Mutating a minibinder against a DUF3768 domain-containing protein

The target was a DUF3768 domain-containing protein from Alphaproteobacteria, possibly just one domain of it: MTSREDVLVIRRLNDELRQKCRDGRVLITQGVLSLPQDLIRKVLTAIEAFDTFTPDNDPYGEHDFGSVKVDGTLVFWKIDYYDRTMEAGSPDPSDPDVTTRVLTIMLAEEY

The starting design was a minibinder of 72 residues: LEEFIEKYGEDFGVLAPASQFDEFPDDDYYVLLVKRDGKYYIALEEKETKDIDPDSLREITKEEFEEYISQI

Modelled complex:
């Protein structure tokens, strides 16, 4: 069971990864890489600046998923929590010592 | 990584602060590592603008790519 304190820690870790590439892996799909370079730049900027979390789109408050629409292109981003071997889910996403955090940036049609 | 490849394909990018790499001690950049069409590339991206420095783009070997990944 995730406590309120654990959710706030998870949120902070997720925000640091999205905003600063800190303590995790940031993967960009082939679809996003195939976009024009100016559009890729705008997409990455929009994801870094994303702050429109609501109870409907972020019901657990973890800041682990969102979307941006840039010049008509819809891009999703999501953070997944793996154990250190990346063979299974993290035993405790609030603990960075046992978690590999992965941010994936993908086209909506790749989701 | 195999699960990512199965879902999204073999071509992908990895982004990380340049300061995590021994070769790139500059806190103002990210390193972008790219696998595309069986080839491997590295480039520097400025953190504030997200611009790729065109002079920094170069093809690298698979072994170099794996070495850079290991530093993340």
């Amino acid at each position: 069971m995730t406590s309120r304190e654990d959710v706030l820690v998870i949120r902070r870790l997720n925000d640091e990864l999205r905003q600063k590439c800190r303590d995790g892996r940031v993967l960009i799909t082939q679809g996003v890489l195939s976009l024009p370079q100016d559009l890729i730049r705008k997409v990455l900027t929009a994801i870094e600046a994303f702050d429109t979390f609501t109870p409907d789109n972020d019901p657990y408050g973890e800041h682990d998923f969102g979307s941006v629409k840039v010049d008509g292109t819809l891009v999703f981003w999501k953070i997944d929590y793996y154990d250190r071997t990346m063979e299974a889910g993290s035993p405790d996403p609030s603990d960075p010592d046992v978690t590999t955090r992965v941010l994936t940036i993908m086209l909506a049609e790749e989701y | 990584l195999e699960e990512f490849i199965e879902k999204y394909g073999e071509d992908f990018g990895v982004l990380a602060p340049a300061s995590q790499f021994d070769e790139f001690p500059d806190d103002d950049y990210y390193v972008l590592l790219v696998k595309r069409d069986g080839k491997y590339y590295i480039a520097l991206e400025e953190k504030e603008t997200k611009d790729i420095d065109p002079d920094s783009l170069r093809e690298i070997t698979k072994e170099e790519f794996e070495e850079y990944i290991s530093q993340i």

The site centred on a target strand and the residues just beyond it. The binder's Leu15, Gly13 and Asp11 made backbone hydrogen bonds with the target's Val26, Ile28 and Gln30. Binder Phe4 and Tyr8 covered a patch around target Thr29 and Thr104, while binder Lys50 and Asp51 formed salt bridges with Glu48 and Arg41 on a target helix.

All the structures and outcomes here were computed rather than measured. Each mutant was made from, and compared with, the best design so far, which I will call the parent.

1. The binder was modified with leucine in place of Tyr8 and phenylalanine in place of both Asp11 and Leu15, and its predicted affinity fell sharply. In the parent, these residues had touched the target's Thr29 patch, Gln30 and Val26, respectively. The mutant could not be placed reliably on the target, so we cannot say which contact mattered.

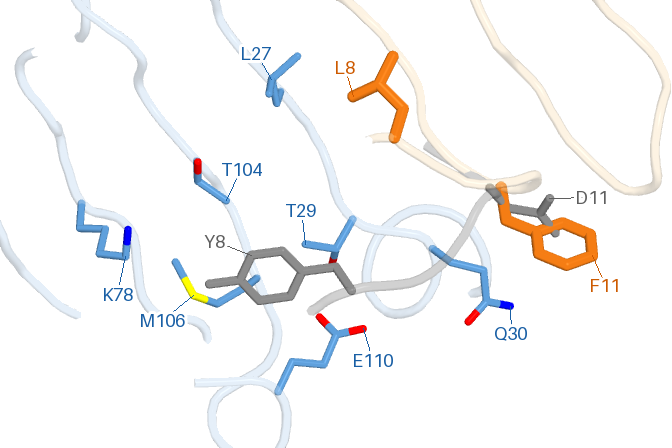
Leucine in place of Tyr8 and phenylalanine in place of Asp11, overlaid on the parent's pose, with old side chains gray, new ones orange, and target residues including Thr29, Gln30 and Thr104 blue. The close-ups each come from a single predicted structure, whose polar contacts are dashed; the text follows the consensus of the predictions, so the two can differ.

2. The predicted effect of glutamine in place of Tyr8, asparagine in place of Pro17 and serine in place of Asp55 was to leave binding about level, so the parent stayed. Gln8 gave up the tyrosine's packing, but Asn17, in the first strand, hydrogen-bonded to the backbone of target Lys20 and Cys21. Position 55 made no steady contact. Gain and loss may have cancelled.

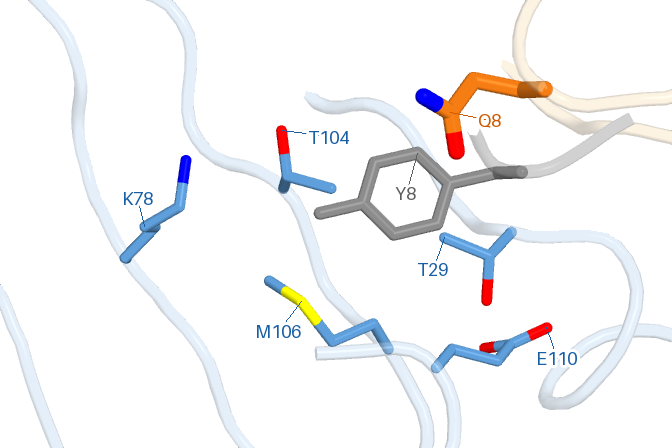
Glutamine in place of Tyr8, with target Thr29, Thr104, Met106 and Glu110.

3. We come to leucine in place of Phe4, isoleucine in place of Gly13 and asparagine in place of Lys50, and the result was a large loss in predicted binding. No trustworthy arrangement of the complex emerged. Gly13 had paired with target Ile28, and a bulky, branched side chain might have crowded that pairing, but the Phe4 ring and the Lys50 charge disappeared too.

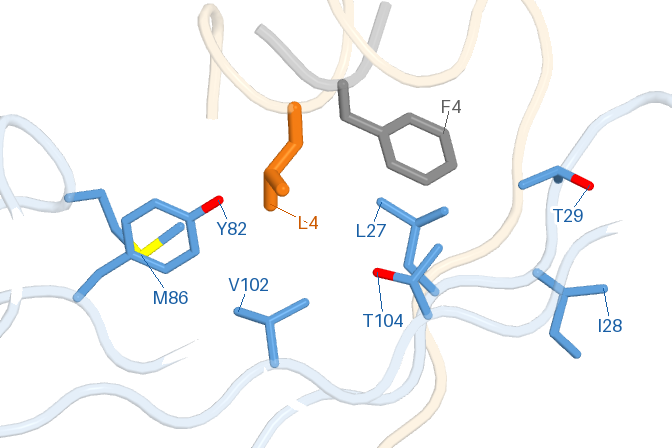
Leucine in place of Phe4, with target Leu27, Thr29, Tyr82 and Thr104.

4. When valine in place of Phe4 and histidine in place of Arg36 were modeled, the complex was destabilized. From the first helix, Phe4 had rested against target Leu27, Thr29 and Thr104, whereas valine, probably too short, only grazed that surface. His36 also lost the arginine's faint contact around target Leu33.

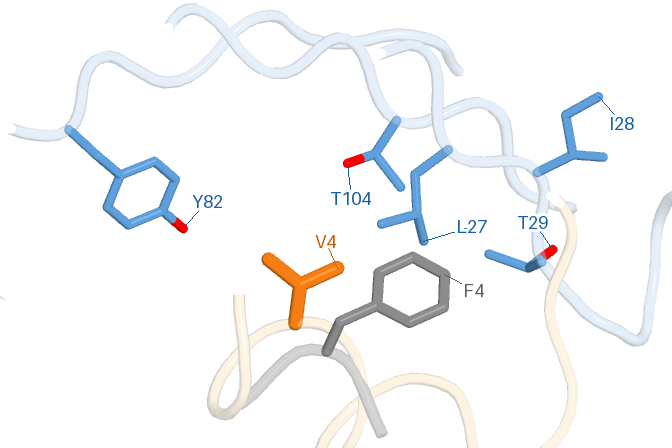
Valine in place of Phe4, with target Leu27, Thr29, Tyr82 and Thr104.

5. With serine in place of Phe4, tryptophan in place of Lys50 and tyrosine in place of Asp51, the predicted interface was about as stable as before. The Phe4 packing and both salt bridges went, but Trp50 lay against target Arg41, Leu44 and Thr45. A broad ring on that helix may have made up the difference. The parent was retained.

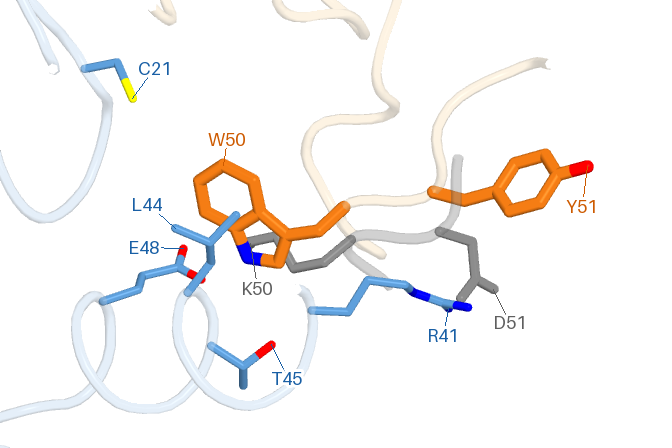
Tryptophan in place of Lys50 and tyrosine in place of Asp51, with target Arg41, Leu44, Thr45 and Glu48.

6. When histidine went in place of Tyr8, glutamate in place of Asp11 and methionine in place of Leu32, predicted affinity fell. His8 still reached target Thr29 and Glu110, but no longer Thr104 or Met106. Glu11 kept its hold on target Gln30, and position 32 remained marginal, so the smaller ring was a plausible cause, though not an isolated one.

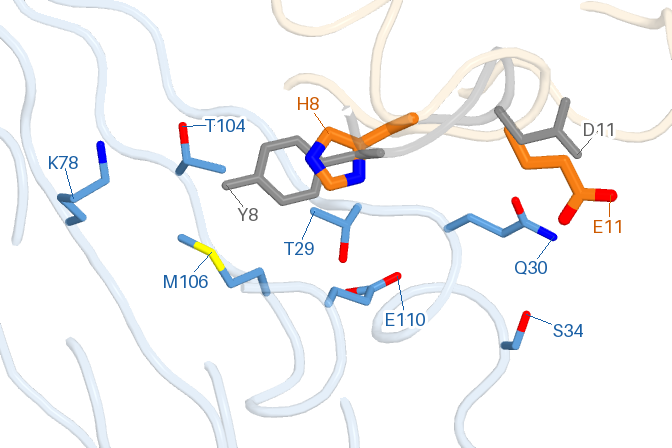
Histidine in place of Tyr8 and glutamate in place of Asp11, with target Thr29, Gln30 and Glu110.

7. The binder next received tryptophan in place of Tyr8, glutamate in place of Asp11 and alanine in place of Val14, and its computed affinity dropped. Trp8 kept the tyrosine's contacts and added target Tyr111, and Glu11 gained a hydrogen bond to target Gln30. Ala14, however, largely let go of target Leu27. That loss along the paired strand may have outweighed the additions.

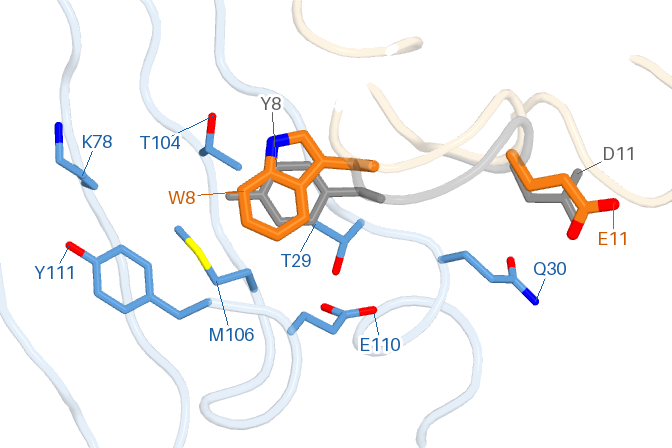
Tryptophan in place of Tyr8 and glutamate in place of Asp11, with target Gln30, Met106, Glu110 and Tyr111.

8. The effect of lysine in place of Glu3, leucine in place of Asp11 and tyrosine in place of Glu45 was much weaker predicted binding. Each found new contacts, with target Glu87, Leu33 and Leu44 respectively. Meanwhile binder Phe4 lost target Thr29, and binder Tyr8 lost target Met106 and Glu110. These exchanges do not readily explain so large a fall.

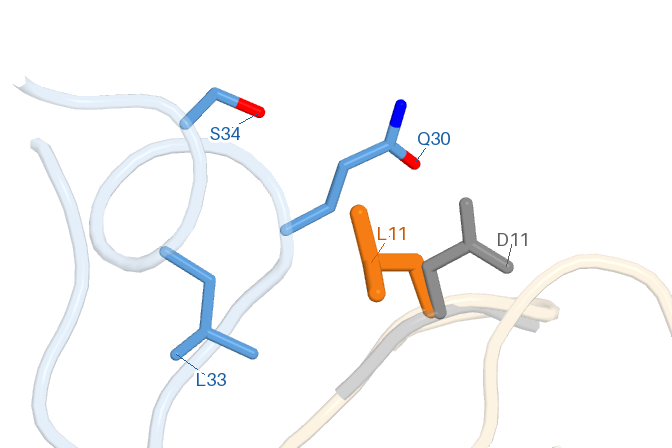
Leucine in place of Asp11, with target Gln30, Leu33 and Ser34.

9. For valine in place of Phe4 and arginine in place of Gln20, the result was a loss in predicted binding. Val4 met target Ile28 instead of the ring's old patch, and Arg20 hydrogen-bonded to target Gln30. Binder Tyr8 and Val14 lost target Thr104 and Leu27, respectively, suggesting that the binder had settled into a less favorable position.

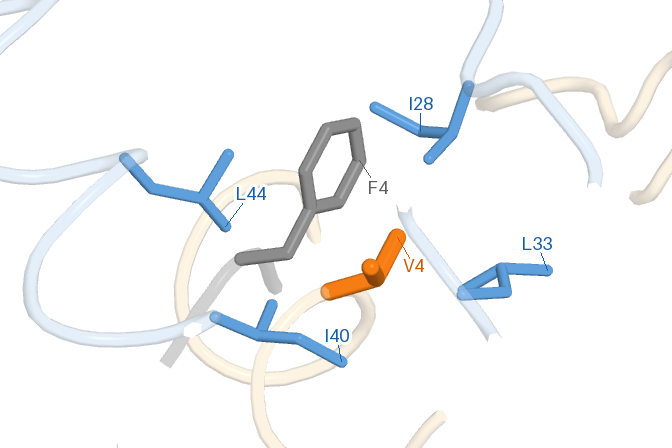
Valine in place of Phe4, with the parent overlaid on the new pose and target Ile28, Leu33, Ile40 and Leu44 drawn.

10. When methionine in place of Tyr8, leucine in place of Arg36 and asparagine in place of Leu57 were modeled, the complex became less stable. Met8 touched target Leu27 and Thr29 but left the rest of the tyrosine's patch, and neither other new residue made steady contact. The backbone bond from binder Asp11 to target Gln30 also vanished, which may have loosened the strand pairing.

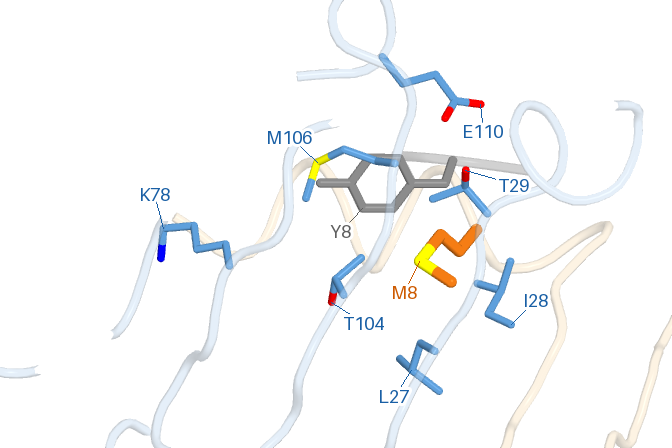
Methionine in place of Tyr8, with target Leu27, Thr29, Thr104 and Met106.

11. With alanine in place of Gly13, phenylalanine in place of Lys50 and leucine in place of Ile69, the interface was predicted to be more stable. Ala13 kept the backbone bond to target Ile28 and added packing against Ile28 and Leu33. Phe50 traded a salt bridge for contact across target Arg41, Leu44, Thr45 and Glu48, while Leu69 stayed off the interface. Better burial of nonpolar surface at positions 13 and 50 probably helped, though their shares cannot be separated. This mutant became the parent.

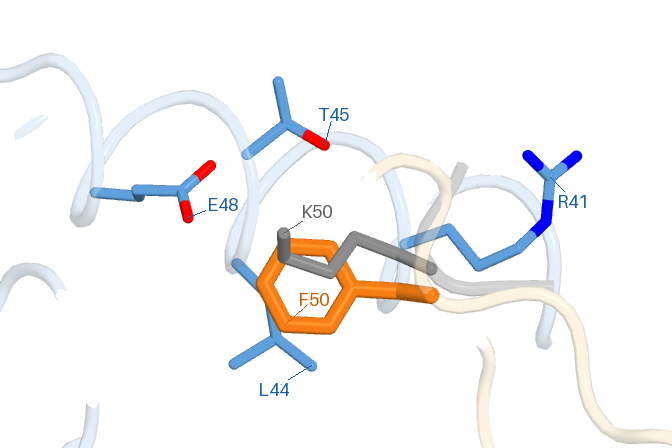
Phenylalanine in place of Lys50, with target Arg41, Leu44, Thr45 and Glu48.

12. When glutamine went in place of Tyr8 and asparagine in place of Pro17, predicted affinity rose. Gln8 made no lasting contact, but Asn17, which unlike proline can donate hydrogen bonds, bonded to the backbone of target Lys20 and Cys21. Binder Phe12 now met target Leu27, and binder Val14 and Ile72 engaged target Arg25. The same pair had brought no gain in mutant 2, alongside serine in place of Asp55, so its value seemed to depend on the surrounding sequence. Both mutations were carried into the new parent.

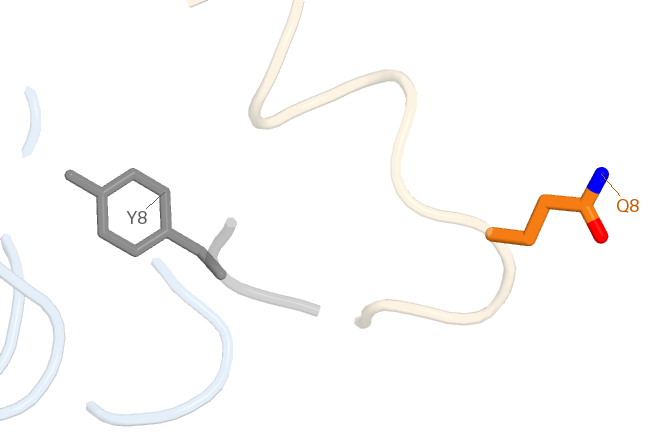
Glutamine in place of Tyr8, with the earlier binder overlaid on the new pose and no target residue near enough to draw.

13. The binder was then given aspartate in place of Glu10, asparagine in place of Asp11 and isoleucine in place of Val14, and its predicted affinity held steady. Asp10 lost a glancing contact with target Gln30, while Asn11 preserved the backbone pairing there. The larger Ile14 reached target Leu27 as well as Arg25. These conservative mutations were not kept.

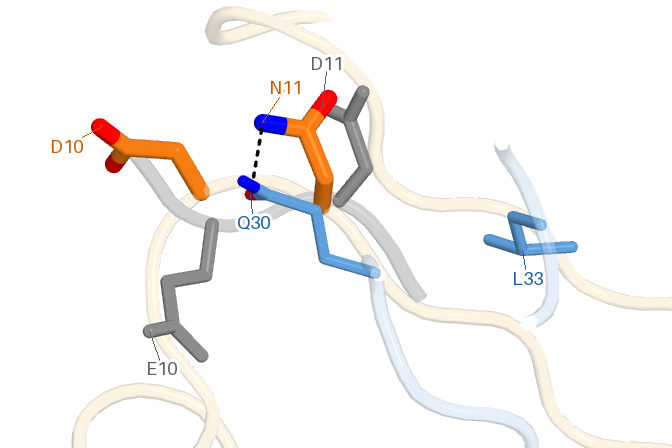
Asparagine in place of Asp11 and aspartate in place of Glu10, with target Gln30 and Leu33.

14. The effect of methionine in place of Ala13 and histidine in place of Gln20 was a steep reduction in modeled binding. Met13 kept its backbone bond to target Ile28 but no longer packed against it, and His20 stayed peripheral. The binder shifted, and its Phe50 lost target Leu44. Methionine was probably too long for a space that had suited a methyl group.

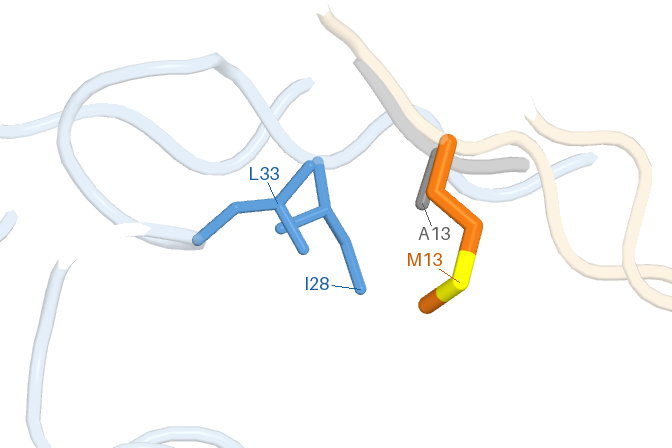
Methionine in place of Ala13, with target Ile28 and Leu33.

15. For methionine in place of Leu1, leucine in place of Phe24 and glycine in place of Phe50, the computed result was weaker binding. Met1 gave up target Leu27, and position 24 had no steady contact either way. Gly50 made a backbone hydrogen bond to target Arg41 but had no side chain to cover Arg41 and Leu44. The binder moved, plausibly because it had lost packing at two separate places.

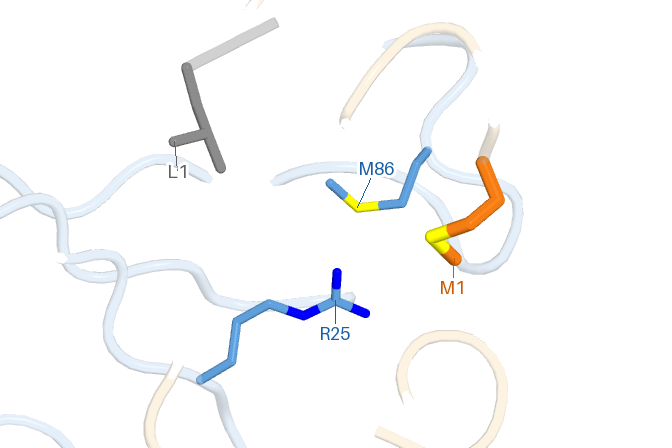
Methionine in place of Leu1, with the parent overlaid on the new pose and target Arg25 and Met86 drawn.

16. When asparagine in place of Asp11 and aspartate in place of Glu46 were modeled, stability was essentially unaffected, and the parent stood. Asn11 maintained the backbone pairing and packing with target Gln30, and position 46 stayed out of the interface. The negative charge at position 11 therefore seemed dispensable.

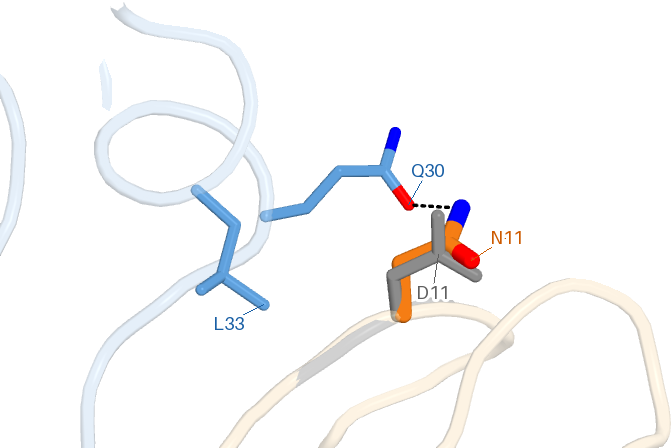
Asparagine in place of Asp11, with target Gln30 and Leu33.

17. With isoleucine in place of Val14 and lysine in place of Arg36, the predicted interface was about as stable as the parent's. Ile14 again added target Leu27, while Lys36 lost the arginine's hydrogen bond to the backbone of target Leu33. Binder Leu1 and Phe4 gained contacts around target Thr85, but those had also appeared in mutants 13, 14 and 16 without a net benefit. Neither mutation was kept.

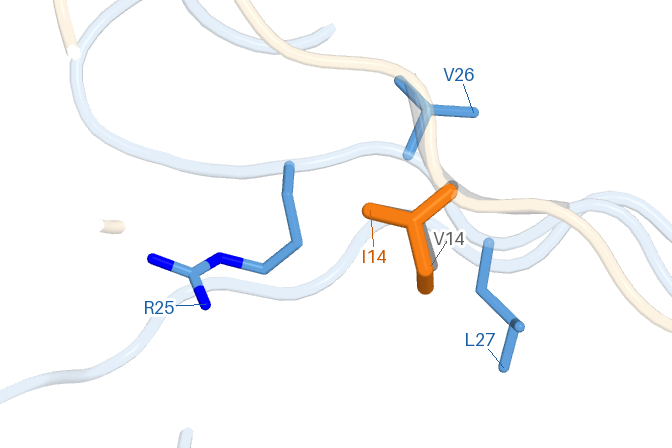
Isoleucine in place of Val14, with target Arg25, Val26 and Leu27.

The best design overall was mutant 12, carrying Gln8, Ala13, Asn17, Phe50 and Leu69. Its interface was modeled with confidence, and its predicted binding was far better than the starting design's.

Its sequence was: LEEFIEKQGEDFAVLANASQFDEFPDDDYYVLLVKRDGKYYIALEEKETFDIDPDSLREITKEEFEEYLSQI

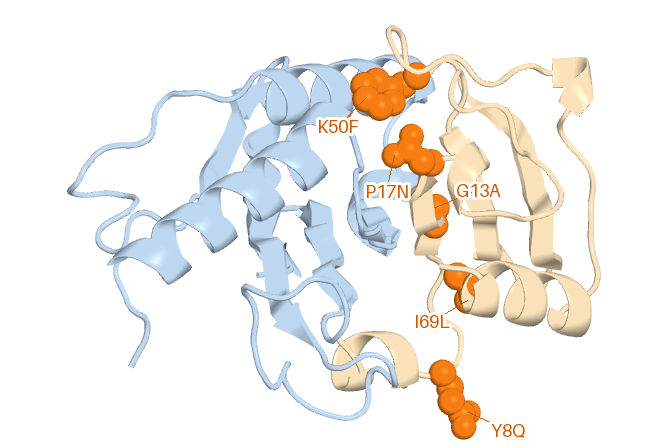
The whole final complex, with the target pale blue, the binder pale orange and the side chains that differ from the start as orange spheres.

So what did this target want from a binder? The predictions favored backbone pairing from binder positions 11, 13 and 15 to target Gln30, Ile28 and Val26. Along that stretch, they favored a small alanine at 13 against target Ile28 and Leu33, valine or isoleucine at 14, and asparagine at 17 to bond with the backbone of target Lys20 and Cys21. Aspartate and asparagine served about equally at 11. At 50, they favored an aromatic ring over target Arg41 and Leu44. Because the mutations came in groups, each of these preferences is an inference.

The predictions went against mutants with a bulky residue at 13, a large hydrophobic one at 11, alanine at 14 or glycine at 50. Replacing binder Phe4 or Tyr8 was tolerated only alongside new contacts elsewhere, and extra contacts alone were no guarantee of stronger predicted binding.